The target was an archaeal AsnC/Lrp transcription regulator ligand-binding-domain protein.

Target sequence: MEKAYILIGCELGAEGEIVEKIKHMDRVKDARVVYGDYDIVVEAEASTDVQLDNLITKKIRKMEKVRSTMTLGVVS

Starting antibody Fv, numbered sequentially along each chain: VH: QVQLVQSGAEVKKPGASVKVSCKASGYTSDINIIHWVRQAPGQGLEWMGRISLDLGLIKYAPRLQDRVTMTRDTSTSTVYMELSSLRSEDTAVYYCARDDDHPFAYWGQGTTVTVSS VL: DVVMTQSPLSLPVTLGQPASISCKSSQSLQDSEGKTLLNWFQQRPGQSPRRLIYEVSNRASGVPDRFSGSGSGTDFTLKISRVEAEDVGVYYCMQSLHNPKTFGQGTRLEIK

The two are predicted to dock like this:
């Protein structure tokens, strides 16, 4: 069981659009617009490292209007 | 064809550190998850941890977390494992292994580390 | 840690005869999607480990069809239908669902 939180910086005004797309992705547990240096926080959980890596690197990072991501791996 | 090429054998004294490299080369465009596994002489396999090459996410085996450090260099597709405060019990062959869609698809040739007084 | 227990630890076999290796896990290896993350590896003398089976029963590319895996829950089996000389080595089961990833003790297959 692999878990991470992903912080997303996006184009101004794109937050809602991005959250709606991400919420429906497999292995996404939650996605929310937030205040601060980042615009969105995503909670992701997968059975394998590869599944989690692919969600982040091949789906989330490839979205139009996503400018940056920071991934926080869960230690537990 | 995917290849994982590891650095050469090492002889160390107790209390020293060793750093083993694992370079991915060959036919793959995505090398994301690299594991380190060791095998003491005549013994079984022990998972040490893994690192995501692209994301830099690391998980260590709890038994080793105080002495092991994993790093990567994405520009050369290389990961490193450093084990500190070496003991004679750390004498082993150290393997790197890479996932495909499933765990441990490809293995390096192994690096023998000998810790002796 | 999830304990993986193999039996037998030593398995002498006559060439051409079947071989069977048991692996038991201390916890379920089934994920939330219903997949069971149990893997088998072969290590020939003097070589690196080689993946044989993933997800209980799927043969990795290049693995002969005389190798098969089965099982569910916590009980798993690797079978070799007809042992060949090249099958000499140590066989490990490994669970990849829980951290740390853990291996069985190994089963040494020898030709008698």
């Amino acid at each position: 069981m692999e878990k991470a939180y992903i912080l997303i910086g996006c184009e101004l005004g794109a937050e809602g659009e991005i959250v709606e797309k991400i919420k429906h992705m497999d292995r996404v547990k939650d996605a929310r617009v937030v205040y601060g240096d980042y615009d969105i926080v995503v909670e992701a959980e997968a059975s394998t490292d590869v599944q989690l890596d692919n969600l982040i690197t091949k789906k989330i990072r490839k979205m139009e209007k996503v400018r940056s991501t920071m991934t926080l791996g869960v230690v537990s | 064809q995917v290849q994982l090429v590891q650095s050469g054998a090492e002889v160390k004294k107790p209390g020293a550190s060793v750093k083993v490299s694992c370079k991915a080369s060959g036919y793959t465009s995505d090398i994301n998850i690299i594991h380190w596994v060791r095998q003491a002489p005549g013994q079984g396999l022990e998972w040490m941890g893994r690192i995501s090459l692209d994301l830099g996410l690391i998980k260590y085996a709890p038994r080793l977390q105080d002495r092991v450090t994993m790093t990567r260099d994405t520009s050369t597709s290389t990961v490193y494992m450093e084990l500190s405060s070496l003991r004679s019990e750390d004498t082993a062959v150290y393997y790197c292994a890479r996932d495909d869609d499933h765990p441990f698809a490809y293995w390096g040739q192994g690096t023998t580390v000998t810790v002796s007084s | 840690d999830v304990v993986m227990t193999q039996s037998p630890l030593s398995l002498p076999v006559t060439l051409g005869q079947p071989a069977s290796i048991s692996c038991k896990s201390s916890q379920s290896l089934q994920d939330s999607e219903g997949k069971t993350l149990l893997n088998w590896f072969q290590q020939r003398p003097g070589q690196s480990p080689r993946r044989l089976i993933y997800e209980v029963s799927n043969r990795a590319s290049g693995v002969p069809d005389r190798f098969s895996g089965s099982g569910s829950g916590t009980d798993f089996t690797l079978k070799i239908s007809r042992v060949e000389a090249e099958d000499v080595g140590v066989y490990y089961c490994m669970q990849s669902l829980h951290n740390p990833k853990t291996f069985g003790q190994g089963t040494r297959l020898e030709i008698k």

Every structure and effect described here came from computational prediction, not from measurement.

## Candidate 1: heavy-chain D54R

Heavy-chain D54R produced about the same predicted binding as the starting design, which served as the first template. In CDR-H2, Asp54 had only grazed target Thr57, and the longer arginine rested against it. Meanwhile, heavy-chain Ile33 lost its packing with target Val50 and Asp53, perhaps cancelling any benefit. The change was not kept.

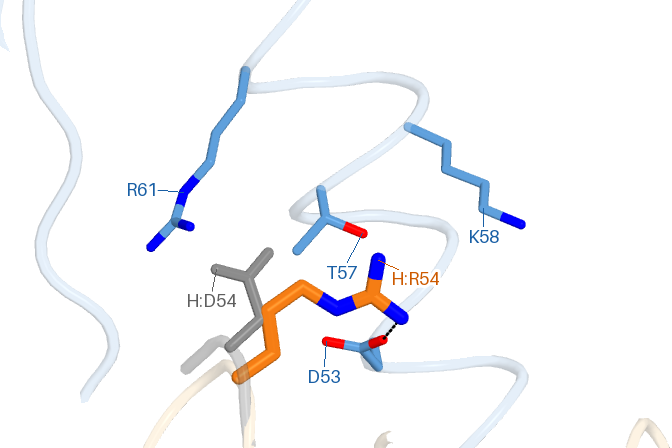
Heavy-chain D54R, with the old side chain in gray, the new in orange, and target Asp53, Thr57, Lys58 and Arg61 in blue. In every panel, a dashed line is a polar contact in that particular model; some don't hold up in repeat predictions, and the text doesn't count them.

## Candidate 2: heavy-chain I33R

The outcome of heavy-chain I33R was a large loss of predicted binding. In CDR-H1, Ile33 had lain against Asp49, Val50 and Asp53 on a target helix. Arginine might seem a natural partner for those aspartates, but this candidate could not be placed reliably on the target. Possibly the site lacked room for so long a side chain.

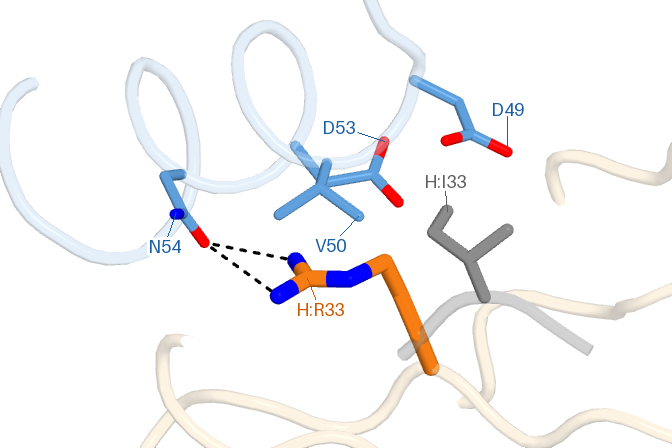
Heavy-chain I33R beside target Asp49, Val50, Asp53 and Asn54.

## Candidate 3: heavy-chain I33V, L57N and K59L

When I33V, L57N and K59L went into the heavy chain, predicted affinity fell sharply. No dependable binding arrangement emerged. The changes shortened Ile33, put a polar amide where Leu57 had touched target Thr71, and removed the Lys59 amine that hydrogen-bonded to the backbone of target Val74. Any of these could have contributed.

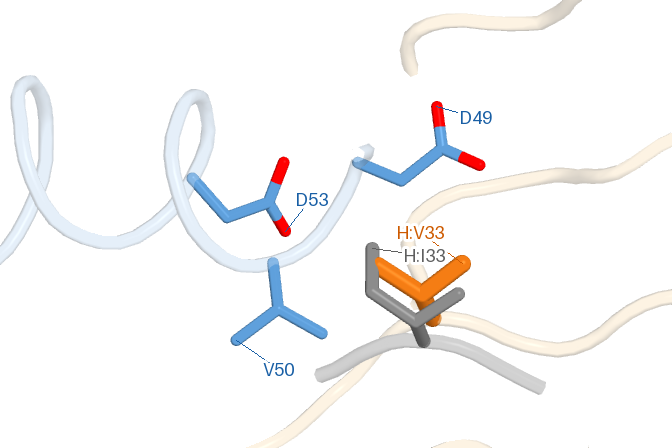
Heavy-chain I33V beside target Asp49, Val50 and Asp53.

## Candidate 4: light-chain L37Y

With L37Y on the light chain, predicted binding was up against the template. Leu37, in CDR-L1, had scarcely reached target Ser47 and Thr48. Tyrosine lay against both and hydrogen-bonded to target Gln51, while light-chain Leu97 gained contact with Ser47. A broad ring tipped with a hydroxyl apparently suited this polar patch, and the candidate became the template.

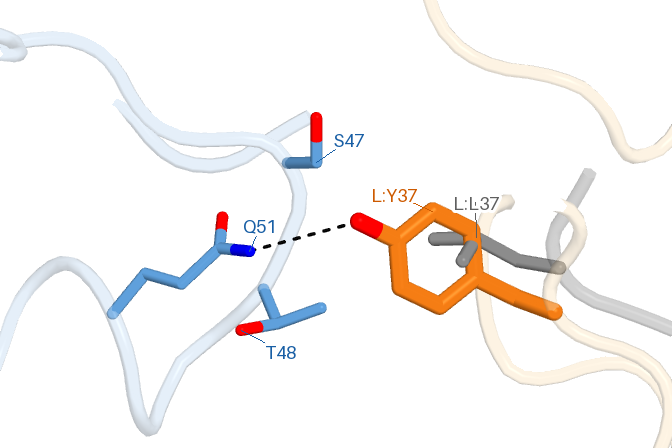
Light-chain L37Y with target Ser47, Thr48 and Gln51.

## Candidate 5: light-chain K101N

In silico, the affinity of the light-chain K101N candidate declined relative to the template. Lys101, in CDR-L3, had formed a salt bridge with target Glu2, whereas the shorter, neutral asparagine found no lasting partner. The hydrogen bond from light-chain Asn99 to Glu2 vanished too, suggesting that the lysine helped hold the glutamate in position. Lys101 was retained.

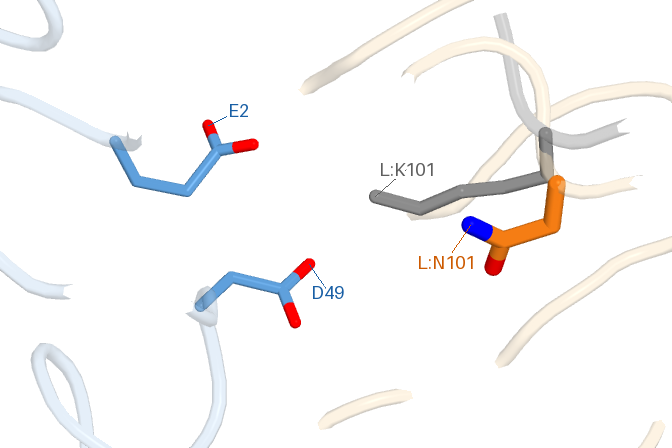
Light-chain K101N near target Glu2 and Asp49.

## Candidate 6: heavy-chain S52M

With heavy-chain S52M, binding was expected to increase relative to the template. This CDR-H2 serine had hydrogen-bonded to target Asp53 in the starting design, but had no stable contact in the current template. Methionine settled against target Asp49 and Asp53, a reminder that charged residues also offer carbon surfaces for packing.

Elsewhere, heavy-chain Leu57 reached target Gly73 and light-chain Leu97 leaned on target Met1. There were apparent costs: heavy-chain Asp54 lost a salt bridge to target Arg61, heavy-chain Leu55 left target Asp53, and heavy-chain Asp99 approached the similarly charged target Asp49. The added packing presumably outweighed these, and S52M joined L37Y in the template.

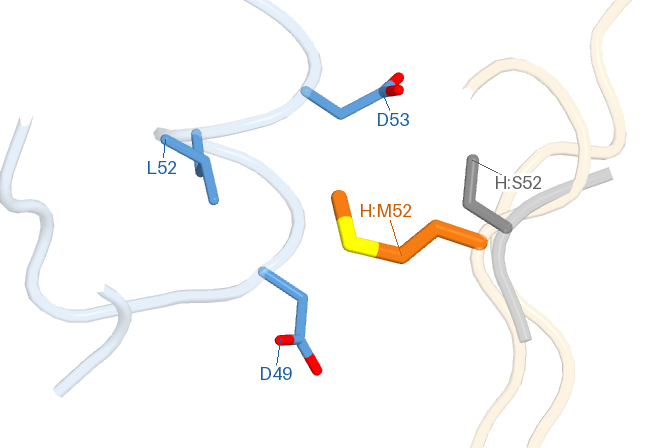
Heavy-chain S52M with target Asp49, Leu52 and Asp53.

## Candidate 7: light-chain L97I

Light-chain L97I, compared with the template, produced roughly equivalent predicted binding. Both isomers at this CDR-L3 position touched target Met1 and Ser47, and both kept a hydrogen bond to Met1 that used only backbone atoms. Moving the side-chain branch seemed to matter little, and leucine stayed.

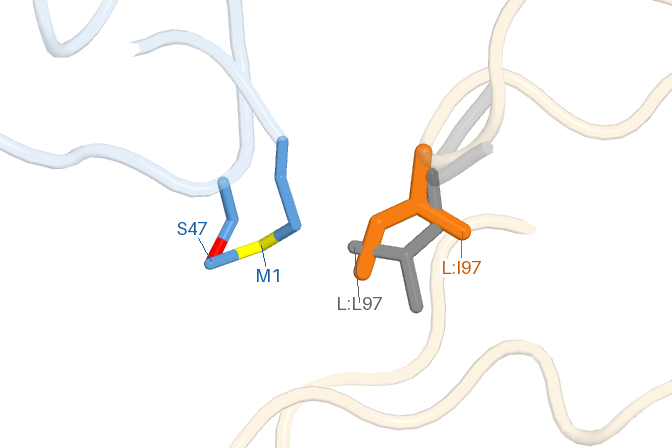
Light-chain L97I with target Met1 and Ser47.

## Candidate 8: heavy-chain I33Y and L57Y, light-chain E33D

The outcome of heavy-chain I33Y and L57Y with light-chain E33D was a steep loss of predicted binding. Bulky rings replaced heavy-chain Ile33, beside target Asp49 and Val50, and heavy-chain Leu57, beside target Thr71 and Gly73. The light-chain change shortened the partner of target Arg27. Crowding was plausible, but the modelled complex was too uncertain to show a cause.

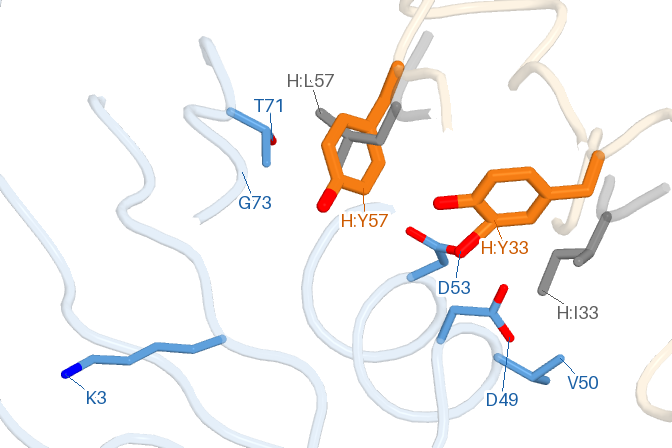
Heavy-chain L57Y and I33Y with target Asp49, Val50, Thr71 and Gly73.

## Candidate 9: light-chain E33D

When light-chain E33D went in alone, predicted affinity fell. Glu33, in CDR-L1, had made a salt bridge with target Arg27, whereas aspartate hydrogen-bonded to target Ser47 instead. Aspartate has the same charge but one less methylene group, so reach probably made the difference. The template kept its glutamate.

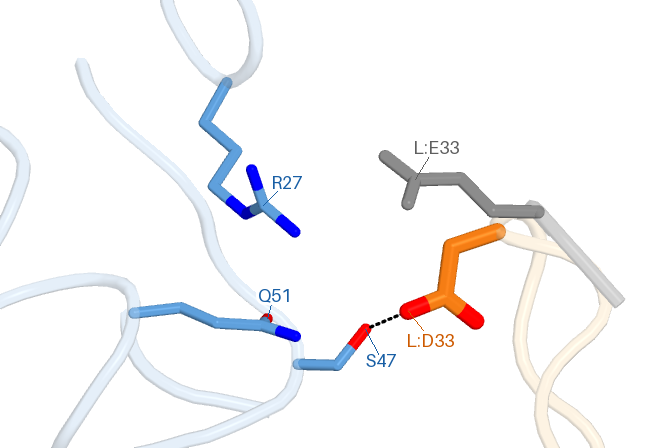
Light-chain E33D with target Arg27, Ser47 and Gln51.

## Candidate 10: heavy-chain I33Y, light-chain E33D and L97Y

With heavy-chain I33Y and light-chain E33D and L97Y, predicted binding was far down against the template. No trustworthy placement was found, leaving the new contacts unknown. E33D alone had cost less, which implicated one or both tyrosines. These replaced smaller aliphatic residues facing the target's Asp49 and Val50 at one site and its Met1 and Ser47 at the other.

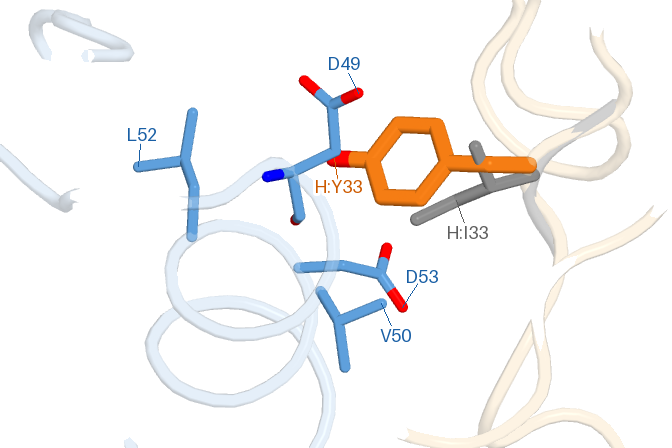
Heavy-chain I33Y, laid onto the earlier design's pose, with target Asp49, Val50, Leu52 and Asp53.

## Candidate 11: light-chain Y37Q

The computed affinity of the light-chain Y37Q candidate declined relative to the template. Glutamine kept contact with target Thr48 but gave up the tyrosine's interactions with Ser47 and Gln51, and heavy-chain Met52 parted from target Asp53. New hydrogen bonds from light-chain Asp31 and Ser32 to target Gln51 and Ser47, respectively, apparently could not compensate. Tyr37 stayed.

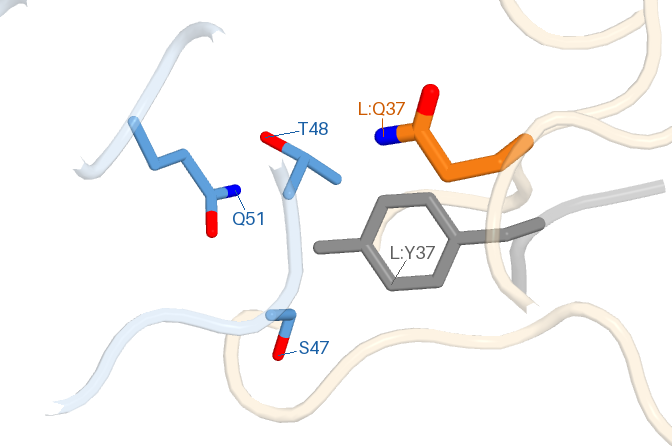
Light-chain Y37Q with target Ser47, Thr48 and Gln51.

## Candidate 12: heavy-chain D99S and D101Y, light-chain Y37V

With heavy-chain D99S and D101Y and light-chain Y37V, binding was expected to decrease. In CDR-H3, Ser99 removed a negative charge near target Asp49 but only brushed target Val50, and Tyr101 remained as peripheral as the aspartate it replaced. Light-chain Val37 held only target Thr48, and light-chain Leu97 lost its packing against target Met1. The lost contacts may have outweighed any relief of repulsion, though the changes were not tested separately.

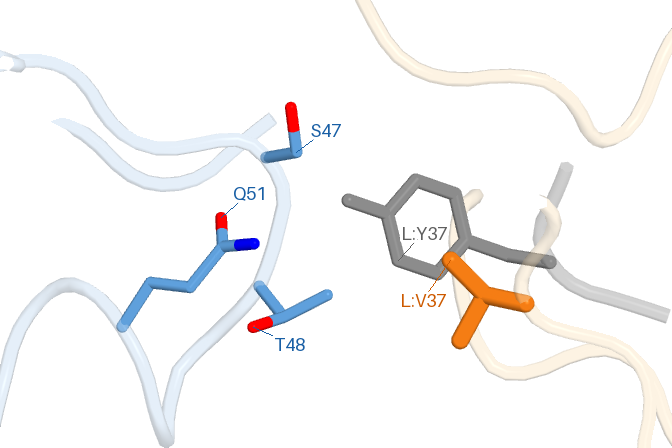
Light-chain Y37V with target Ser47, Thr48 and Gln51.

## Candidate 13: heavy-chain L57R, light-chain E33K and Y37F

Heavy-chain L57R with light-chain E33K and Y37F produced much looser predicted binding than the template. Heavy-chain Arg57 still touched target Thr71 but no longer Gly73. Light-chain Lys33 formed a salt bridge with target Asp26, yet pressed against the likewise positive Arg27. Light-chain Phe37 preserved the ring contacts but had no hydroxyl for target Gln51, and heavy-chain Met52 lost target Asp53. No single change could be assigned the blame.

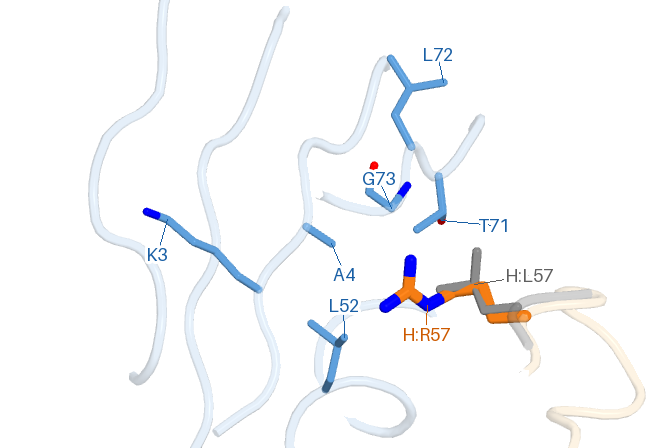
Heavy-chain L57R near target Lys3, Thr71, Leu72 and Gly73.

## Candidate 14: heavy-chain D54R, light-chain K35N and T36S

The outcome of heavy-chain D54R with light-chain K35N and T36S was a gain in predicted binding. Heavy-chain Asp54 had sat near another acid, target Asp53. Arginine turned that pairing into a salt bridge and lay along target Asp53 and Thr57, although it approached the target's positive Lys58. Heavy-chain Met52 also reached target Leu52.

In CDR-L1, K35N removed a positive charge near target Arg27, while neither Asn35 nor Ser36 made a persistent contact. Because D54R alone had made little difference in the starting design, the gain could have depended on the newer template, the light-chain changes or both. All three changes entered the template.

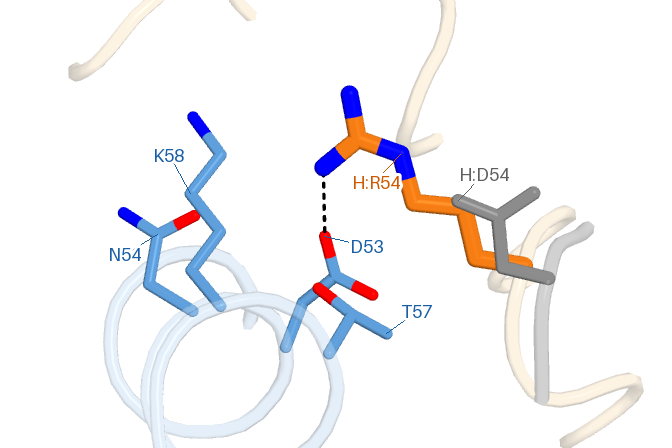
Heavy-chain D54R with target Asp53, Asn54, Thr57 and Lys58.

## Candidate 15: light-chain L97D

When L97D went into the light chain, predicted affinity fell. The backbone hydrogen bond to target Met1 survived, but packing against target Met1 and Ser47 disappeared, consistent with a small carboxylate being a poor substitute for a hydrophobic surface. Light-chain Tyr37 also lost its bond to target Gln51, and heavy-chain Arg54 its packing with target Asp53. Leu97 was retained.

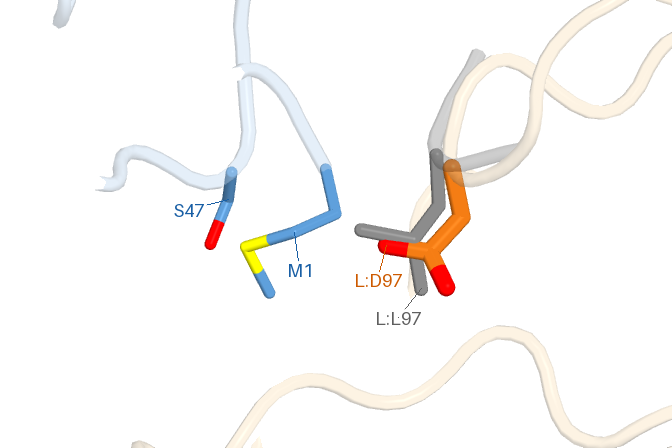
Light-chain L97D with target Met1 and Ser47.

## Candidate 16: light-chain Y37Q

With light-chain Y37Q on the updated template, predicted binding was down. Glutamine merely skimmed target Ser47 and Thr48 and made no hydrogen bond to Gln51. The same result in two backgrounds suggested that polarity alone could not replace tyrosine's shape and reach, and the change was dropped.

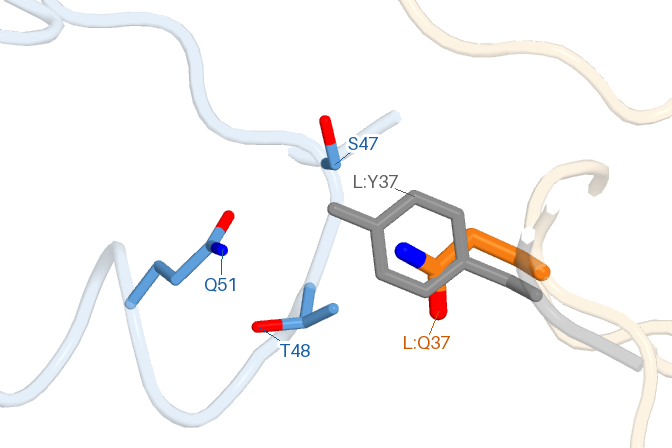
Light-chain Y37Q beside target Ser47, Thr48 and Gln51.

## Candidate 17: heavy-chain I33F, M52R and L55Y

In silico, the affinity of the candidate with heavy-chain I33F, M52R and L55Y declined greatly. Each new residue found partners: Phe33 touched target Asp49, Val50 and Asp53, Arg52 formed a salt bridge with Asp53, and Tyr55 touched and hydrogen-bonded to target Arg61. However, the packing of heavy-chain Met52 was gone, as was that of heavy-chain Leu55 against target Ile56 and Thr57. Heavy-chain Arg54 also lost target Asp53 and Thr57, perhaps because the two arginines competed for one aspartate. The template was left unchanged.

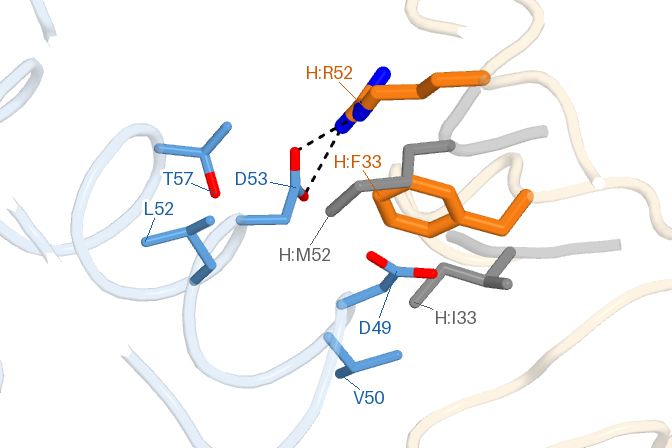
Heavy-chain I33F and M52R with target Asp49, Val50, Leu52, Asp53 and Thr57.

## The final design and what the predictions favored

Candidate 14 was the best overall, with predicted binding far better than at the start. It carried heavy-chain S52M and D54R and light-chain K35N, T36S and L37Y.

Final sequence: VH: QVQLVQSGAEVKKPGASVKVSCKASGYTSDINIIHWVRQAPGQGLEWMGRIMLRLGLIKYAPRLQDRVTMTRDTSTSTVYMELSSLRSEDTAVYYCARDDDHPFAYWGQGTTVTVSS VL: DVVMTQSPLSLPVTLGQPASISCKSSQSLQDSEGNSYLNWFQQRPGQSPRRLIYEVSNRASGVPDRFSGSGSGTDFTLKISRVEAEDVGVYYCMQSLHNPKTFGQGTRLEIK

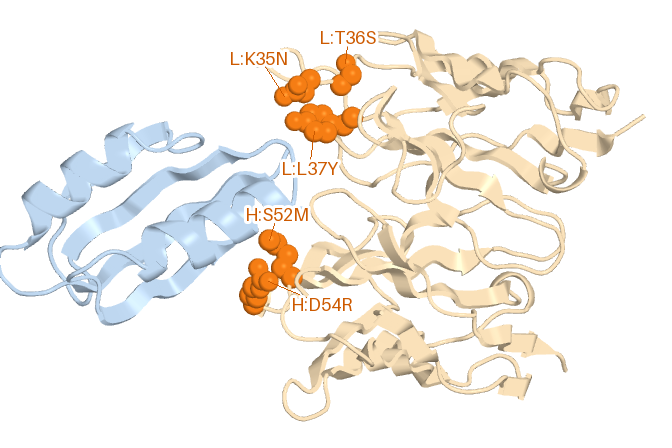
The whole final complex, with the target in pale blue, the binder in pale orange and side chains that differ from the start as orange spheres.

Along the target helix beginning at Asp49, the predictions favored nonaromatic hydrophobic packing from heavy-chain Ile33, Met52 and Leu55, with heavy-chain Leu57 reaching the strand at target Gly73. Heavy-chain Arg54 supplied a positive partner for target Asp53, though its own benefit was not established. Every candidate altering heavy-chain Ile33 or Leu57 fared far worse, but only I33R was tested alone.

Around target Met1, Ser47, Thr48 and Gln51, they favored tyrosine at light-chain position 37 and leucine or isoleucine at 97, alongside a hydrogen bond from light-chain Asp31. Charged partners seemed to need both the matching sign and enough length: light-chain Glu33 for target Arg27, and light-chain Lys101 for target Glu2. In the final model, heavy-chain Arg50 and Lys59 and light-chain Asn99 also engaged that glutamate.

The predictions argued against bulky residues at heavy-chain position 33, against shortening light-chain Glu33 or neutralizing light-chain Lys101, and against trading the packing of light-chain Tyr37 or Leu97 for smaller polar side chains.